Client: The target is an HNH endonuclease from Bacillaceae, and its sequence may be one domain of the protein. Each line below gives a chain.
Target sequence: MDERLLVASHIKPWSKSNNRERLDVNNGLLLCPNHDALFDKGHISFEKDGLLLISNSLDKYSKIFLNTNETMKIDLKVEQQKYMKWHRDNLFKIMNNTIINKLAIE
Starting binder, a minibinder: MSFLERQGYTLLEETKDREAYEKQLSEDGRLQAGVTVTRDKKTGDRIANINYLEERRYDDSGDPYWVLIAVQRLKLPEQ

Structure prediction before any mutation:
């Protein structure tokens, strides 16, 4: 059995959630600390089928060292899908496209 | 030259605890493998953890992202 620690965190951030969403157990995901930190920042997310999405904002070494050990995907419950869609659309897509950063640079 | 390098992998980083490699698996670069090699502390075996990554886009003009489409864990042969 693995010694890895798992961290529970909100899928839709607490600061962006209403009171119902903050108390919804389905607005939660268990991830190891490294994945949790990346998820919270929008550097990774998950597709509807649970496959891991990796932002182009991560350097190439991070893609190699993202070791899921035994899984390349998670089991997303139907009740979690709306929160994960929010995460993809509002954190991951923005971070991945770097549109805000590209506009600031240009 | 390591076994993985003889198999076409490029060494990206080596520390005392691990090695990292990559290999382009398709001509267009949209399929890649990333490998982390560590030692099993119980057996001393060299263990490769392989991430298979597929490049995708939301549309033709969007920035690419990577999907981890498969993983593999295997024991490397002795060098």

Consultant: Structures and outcomes here are computed, not measured: every effect on binding is a prediction, drawn from how a structure prediction model scored the interface.

Client: Start with Y21R. The binder's Y21 sits on strand 2 and makes only slight contact with the target's I64. Is the interaction with the target likely to be reinforced by this edit?

Consultant: No, it is likely undermined, and by a large margin, so the starting design remains the current lead. The model no longer settles on a reliable placement for the mutant, which leaves no new contacts to read. Y21 touches so little of the target that its contacts don't explain a loss this big.

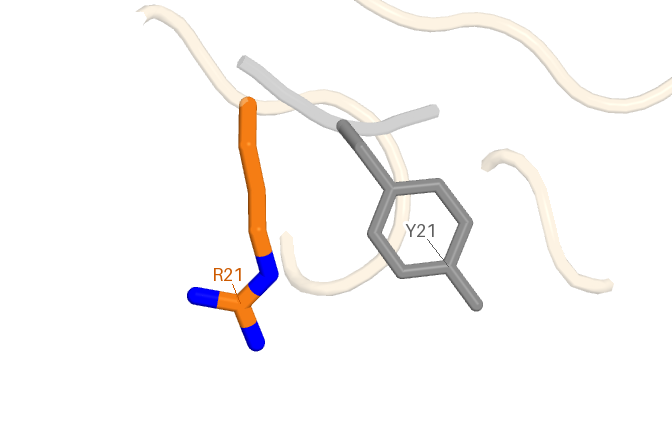
Close-up of Y21R, with the old side chain in gray and the new one in orange; no target residue, which would be blue, is close enough to be drawn. Throughout, dashed lines are the polar contacts of just the one model drawn; only those that persist from model to model count as bonds in the text.

Client: Next is V67L. V67 is on strand 5 of the binder, against the target's L51 and L53. What does the edit do to the binding of the binder?

Consultant: It is predicted to impair binding severely, and V67 stays. Again the model finds no dependable pose. Both side chains are greasy, so polarity is not the issue. Leucine is larger, and a likely reason is that there is little spare room beside those two target leucines.

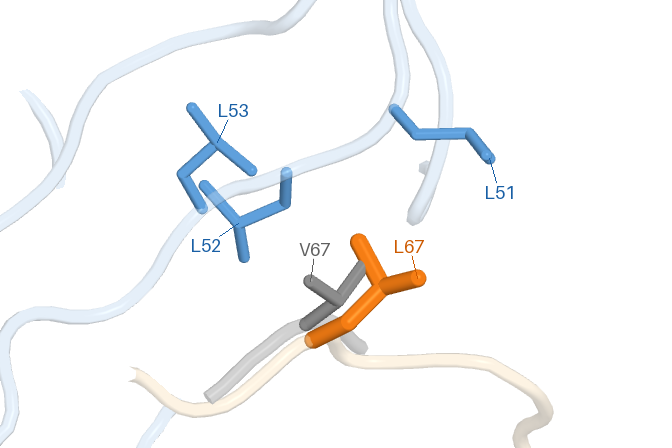
Close-up of V67L, with the target's L51, L52 and L53.

Client: Now a double edit on strand 5, Y65S/L68M. The binder's Y65 lies against the target's L53 and F92. L68 pairs backbone to backbone with the target's L52 and also touches M72. Does the pair improve binding, or is it a liability?

Consultant: It's a liability by prediction, and a large one, so the lead is unchanged. The mutant has no trustworthy pose. Serine is small and polar, so it probably cannot replace tyrosine's broad contact with L53 and F92. With both edits made together, though, the loss can't be pinned on either one.

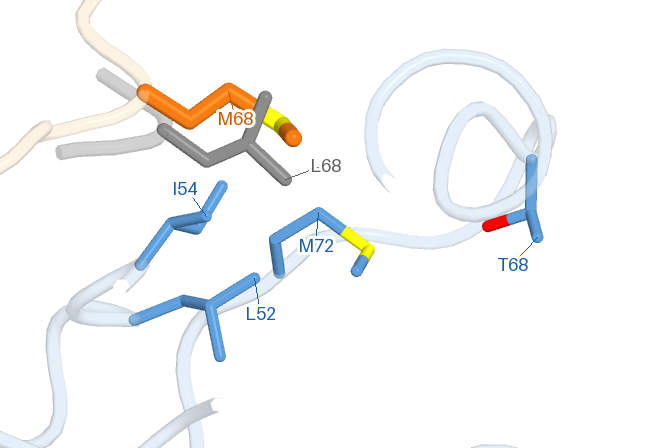
Close-up of the L68M edit, with the target's L52, I54, T68 and M72.

Client: Then L53F, on strand 4. The binder's L53 has only light contact with the target's I54 and K63. For binding to the target, is this variant an upgrade or a downgrade?

Consultant: An upgrade, and a large one by prediction. L53F becomes the current lead. F53 now sits firmly against the target's I54 and K63, probably because the bigger aromatic side chain covers more of both. Elsewhere, the binder's D60 gains a salt bridge with the target's K93, and W66 gains a hydrogen bond to N56. In exchange, N51 loses its hydrogen bond to the backbone of K63, and D63 loses its packing against N97.

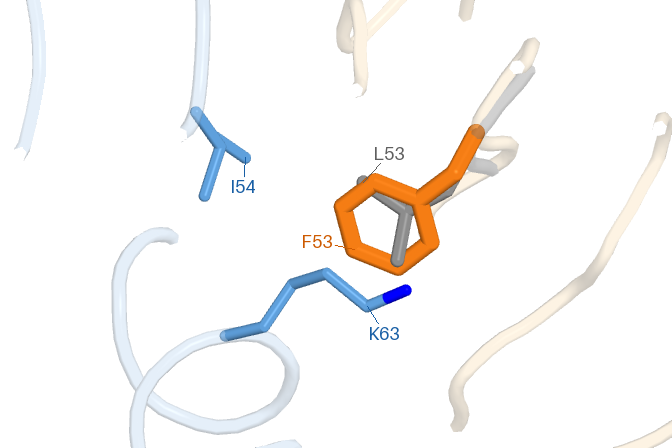
Close-up of L53F, with the target's I54 and K63.

Client: With F53 in place, take Y65L. Y65 still rests on the target's L53 and F92. Does this single edit weaken binding?

Consultant: Yes, it is predicted to, and heavily, so Y65 stays. The model has no confident placement for the mutant. Leucine keeps the greasy character but lacks the aromatic ring, which suggests that greasiness alone is not enough beside F92.

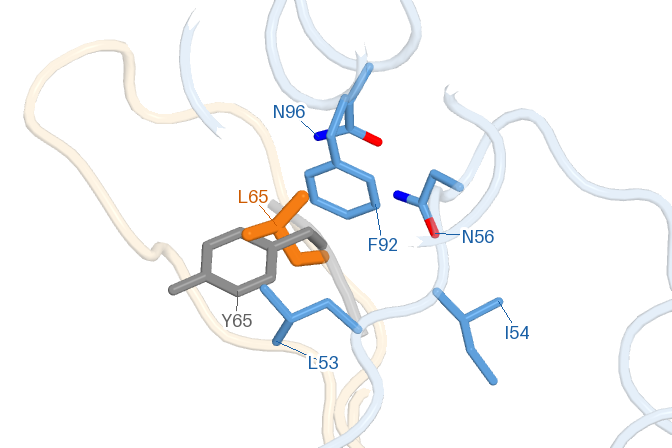
Close-up of Y65L, with the target's L53, I54, N56, F92 and N96.

Client: Next, Q32E/D63E. On strand 3, the binder's Q32 makes slight contact with the target's K63. On strand 5, D63 does the same with N96 and N97. Is the interaction likely to be reinforced by this pair?

Consultant: Yes, likely reinforced, by a clear margin, and both edits carry forward into the lead. E32 forms a salt bridge with K63, as expected when a negative side chain replaces a neutral one beside a lysine. E63, which keeps the negative charge on a longer side chain, now packs against N97. The predictions don't separate the two contributions.

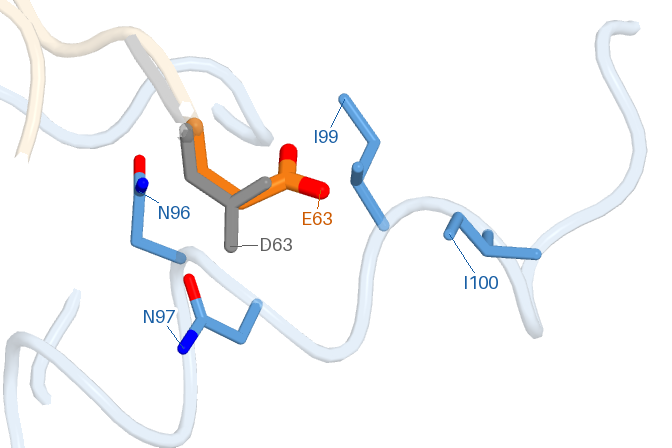
Close-up of the D63E edit, with the target's N96, N97, I99 and I100.

Client: From that lead, E13A/L68M. The binder's E13, on strand 1, lies against the target's F65. L68 pairs with the backbone of L52 and touches L52, N67 and M72. What does this mutant do to binding?

Consultant: It is predicted to leave binding about unchanged, so the lead is kept as it was. A13 touches the target's Y61 instead of F65. M68 keeps the backbone pairing and all three neighbors, and adds I54. Methionine is also greasy and of similar size to leucine, which may be why the surface tolerates it here.

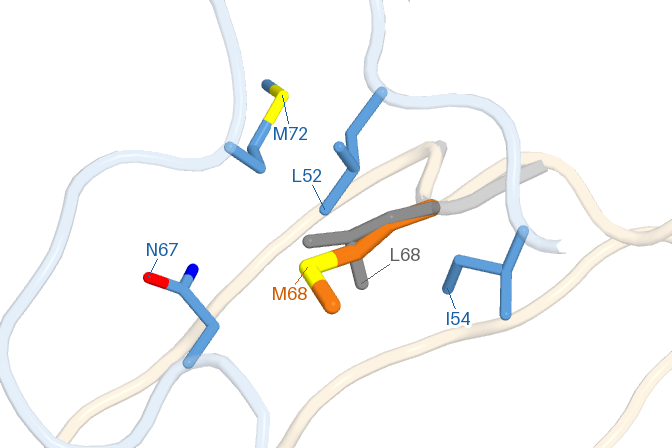
Close-up of the L68M edit, with the target's L52, I54, N67 and M72.

Client: Consider S61G/Y65H. The binder's S61 is in a loop and grazes the target's N97, while Y65 packs against L53 and F92. Does the pair improve binding, or is it a liability?

Consultant: A liability, with a large predicted loss, and the lead stands. H65 still touches F92 but gives up L53. Histidine has a ring, but a smaller and more polar one than tyrosine's, so it probably suits the greasy L53 less well. G61 has no steady contact, and L68 loses N67. E63 does gain a hydrogen bond from its backbone to N96. The two edits can't be judged separately.

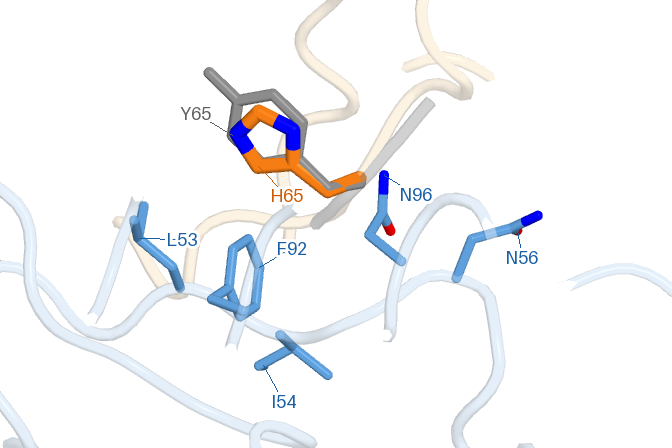
Close-up of the Y65H edit, with the target's L53, I54, N56, F92 and N96.

Client: Now E13M alone. In the lead, the binder's E13 still sits on the target's F65. For binding to the target, is this variant an upgrade or a downgrade?

Consultant: A downgrade by prediction, and a steep one, so E13 stays for now. The mutant gets no reliable pose, so its contacts can't be read. That is surprising on simple chemistry, since a greasy methionine should be at ease beside a phenylalanine. The contacts offer no explanation.

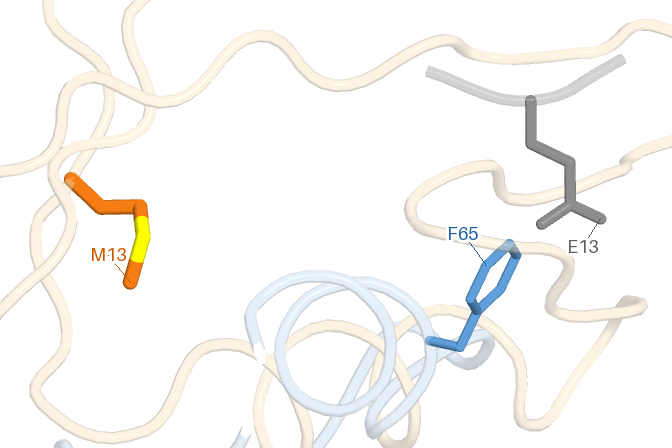
Close-up of E13M, with the variant laid onto the earlier design's pose, and the target's F65.

Client: Next comes N51Y/S61Y. On strand 4, the side chain of the binder's N51 hydrogen-bonds to the backbone of the target's I64 and N67. S61 only brushes N97. Does this mutant weaken binding?

Consultant: Yes, by a wide predicted margin, and neither edit is kept. Y51 loses those hydrogen bonds and only skims I64, N67 and T68. Y61 has no steady contact, and the salt bridge between the binder's D60 and the target's K93 disappears. Losing polar contacts at position 51 is a plausible cause, though S61Y may share the blame.

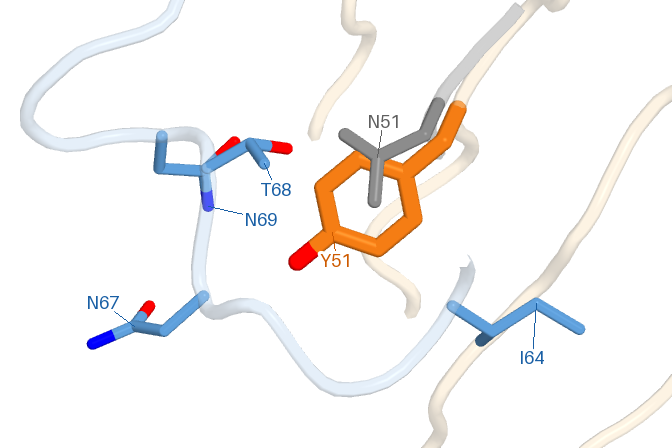
Close-up of the N51Y edit, with the target's I64, N67, T68 and N69.

Client: Try L12S/P64N. The binder's L12, on strand 1, packs against the target's Y61. P64, on strand 5, packs against N56, and its backbone hydrogen-bonds to N96. Is the interaction likely to be reinforced?

Consultant: No, likely undermined, and badly, so the lead holds. S12 swaps its packing for a hydrogen bond from its backbone to Y61. N64 keeps the backbone bond to N96 but loses N56. The binder's E22 does gain contact with K60. The likeliest reading is that less greasy surface is buried at both sites, without showing which matters more.

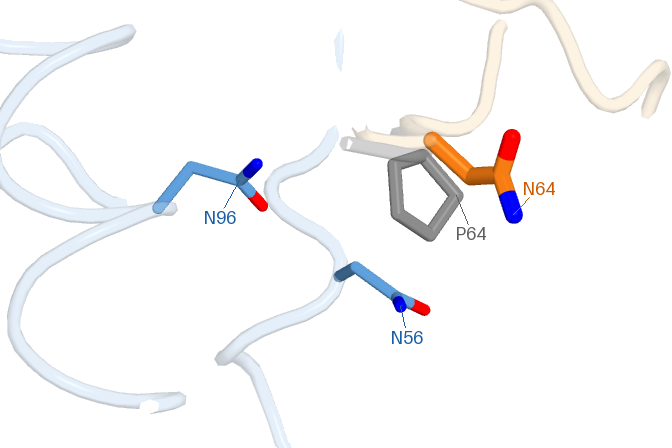
Close-up of the P64N edit, with the target's N56 and N96.

Client: Then W66Q/R73K, both on strand 5. The binder's W66 pairs with the backbone of the target's I54, hydrogen-bonds to N56 and packs on K63. R73 makes slight contact with T68. What does the pair do to binding?

Consultant: It is predicted to impair binding, plainly though less drastically than many of the other losses. The lead keeps W66 and R73. Q66 retains the backbone pairing and the contact with K63, and gains a hydrogen bond to K63, but loses the one to N56. K73 touches nothing steadily. Glutamine lacks tryptophan's broad aromatic surface, which may account for part of the drop.

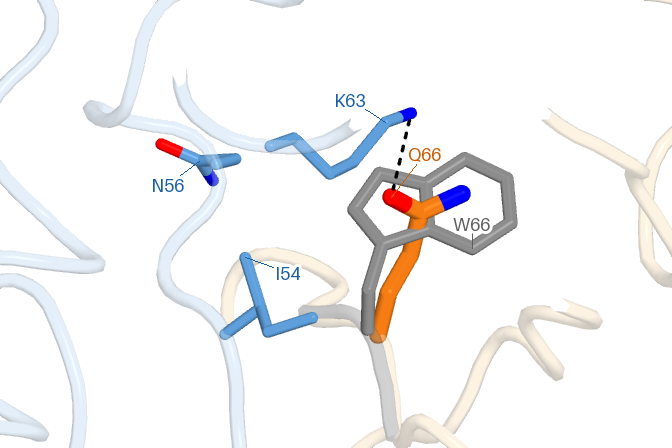
Close-up of the W66Q edit, with the target's I54, N56 and K63.

Client: Next, R18I/F53W/E63L. The binder's R18, on strand 2, packs on the target's F65. F53 lies on I54 and K63, and E63 on N97. Does this triple edit improve binding, or is it a liability?

Consultant: A liability, and a large one by prediction, so none of it carries forward. All three new side chains touch the same target residues as before. The one listed loss is the hydrogen bond from N51 to the backbone of I64. That seems too little to explain the size of the drop, and no single edit can be blamed.

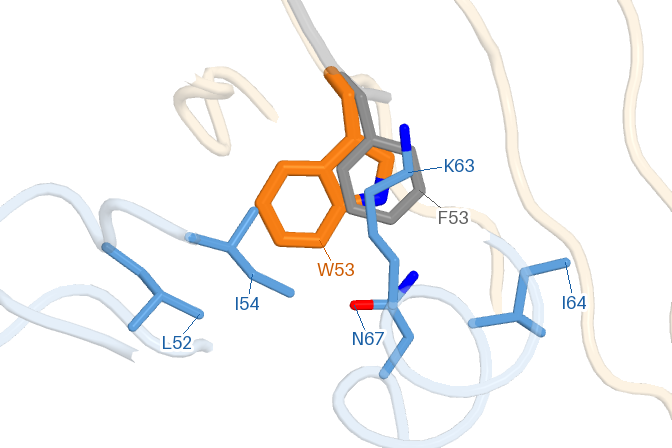
Close-up of the F53W edit, with the target's L52, I54, K63, I64 and N67.

Client: Take E13R/Y58S/L68Y. The binder's E13 sits on the target's F65, Y58 on strand 4 packs on K93, and L68 pairs with L52 while touching N67 and M72. Is the variant an upgrade or a downgrade?

Consultant: A downgrade, again large by prediction, and the lead is unchanged. R13 moves to Y61, and Y68 keeps all the contacts of L68. S58 reaches nothing steadily, so the packing on K93 is gone, and L12 loses Y61. A20 gains Y61 and E22 gains K60. Serine is probably too small to stand in for Y58, but the other two edits could also contribute.

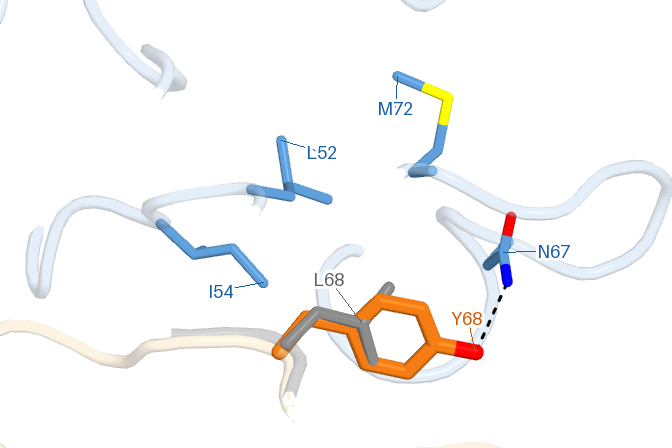
Close-up of the L68Y edit, with the target's L52, I54, N67 and M72.

Client: Now L12I/V35F/F53Y. The binder's L12 packs on the target's Y61, V35 on strand 3 grazes I64, and F53 covers I54 and K63. Does this mutant weaken binding?

Consultant: Yes, heavily by prediction, so the lead keeps all three original residues. I12 shifts from Y61 to K60 and I64, and F35 finds no steady contact. Y53 holds both of its neighbors. Three contacts vanish elsewhere: N51 with the backbone of I64, E63 with N97, and L68 with N67. The interface appears to have shifted, but which edit drives that is unclear.

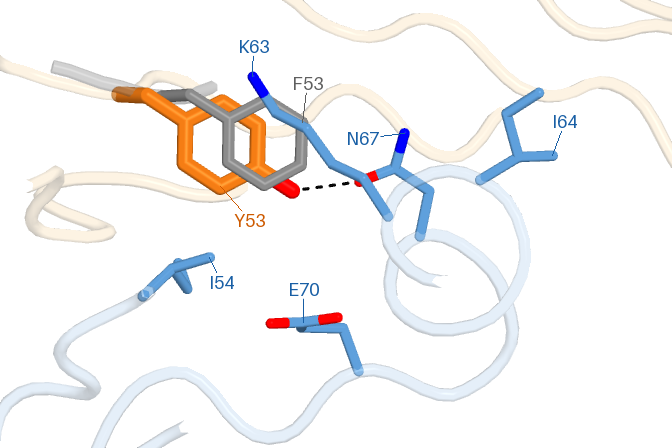
Close-up of the F53Y edit, with the target's I54, K63, I64, N67 and E70.

Client: Next is E13M/T15N/S61T. The binder's E13 packs on the target's F65, T15 on strand 1 has no steady contact, and S61 only grazes N97. Is the interaction likely to be reinforced?

Consultant: Yes, likely reinforced, by a clear margin, and all three edits join the lead. M13 reaches both Y61 and F65, a sensible match of greasy with aromatic. N15 and T61 have no steady contact. L12 loses Y61, and N51 loses its bond to the backbone of I64. E13M alone was predicted to be much worse, so the gain belongs to the combination, and the contacts don't show how the other two edits help.

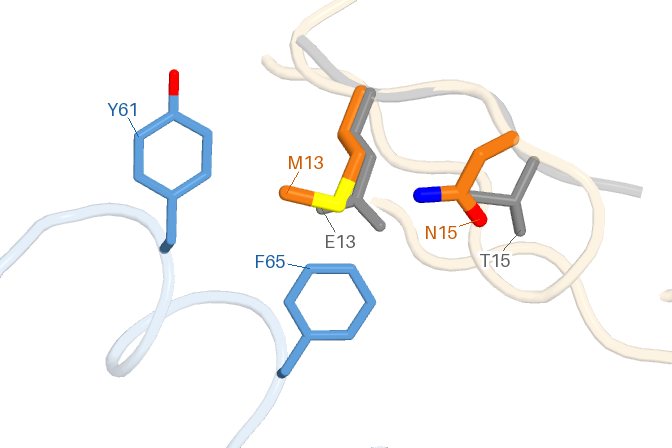
Close-up of E13M and T15N, with the target's Y61 and F65.

Client: From this lead, N49T/L68V/V71M. The binder's N49, on strand 4, lightly touches the target's T68 and N69. L68 pairs with L52 and packs on L52, N67 and M72, and V71 also packs on M72. What does the mutant do to binding?

Consultant: It is predicted to impair binding severely, so none of the three is adopted. No reliable pose emerges. Valine is smaller than leucine and methionine larger than valine, so the fit around M72 may suffer, but the edits can't be told apart.

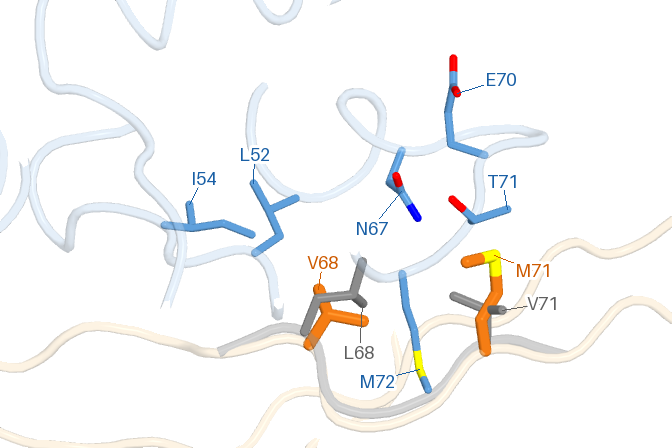
Close-up of L68V and V71M, with the variant laid onto the earlier design's pose, and the target's L52, I54, N67, E70, T71 and M72.

Client: Which design is the best overall, then?

Consultant: The lead carrying E13M/T15N/Q32E/L53F/S61T/D63E. It is predicted to be far better than the starting design, with a confidently modelled interface.
Best design: MSFLERQGYTLLMENKDREAYEKQLSEDGRLEAGVTVTRDKKTGDRIANINYFEERRYDDTGEPYWVLIAVQRLKLPEQ

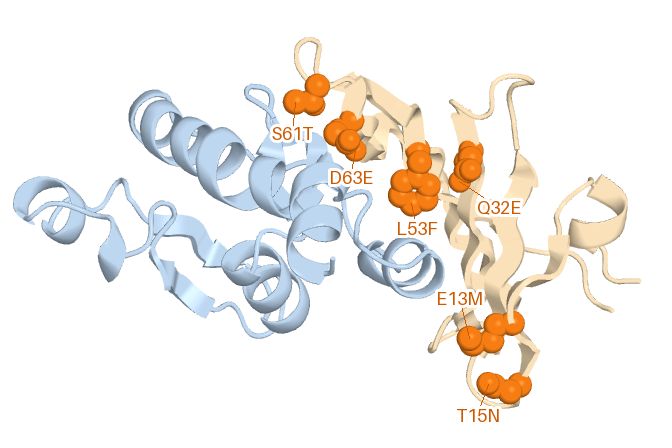
The whole final complex, with the target in pale blue, the binder in pale orange, and the side chains that differ from the start as orange spheres.

Client: So what does this target want from a binder?

Consultant: The predictions favor a greasy, closely fitted strand 5. V67 sits against the target's L51 and L53, and even leucine is predicted to be much worse there. Y65 meets L53 and F92, and leucine alone fails. Serine and histidine also appear only in losing mutants, each alongside another edit. L68 pairs with L52, and methionine is tolerated in one neutral pair, while valine and tyrosine occur only in losing combinations. W66 is best kept for its aromatic surface, though its replacement was tested only alongside R73K.

At position 53, phenylalanine over I54 and K63 is the clearest single gain. Tryptophan and tyrosine keep those contacts but come only within losing triples, so they remain unproven rather than excluded.

The target's lysines favor acidic partners: E32 for K63, D60 for K93 and E22 for K60. Keep Y58 on K93 and the polar N51 near N67, with the caution that both were tested only in combinations.

On strand 1, methionine at 13 is favored together with N15 and T61, but not alone in the earlier lead. L12 is safer left as leucine. Avoid swapping Y21 for arginine, even though it barely meets the target. A residue's contacts don't always reveal how much the predicted binding depends on it.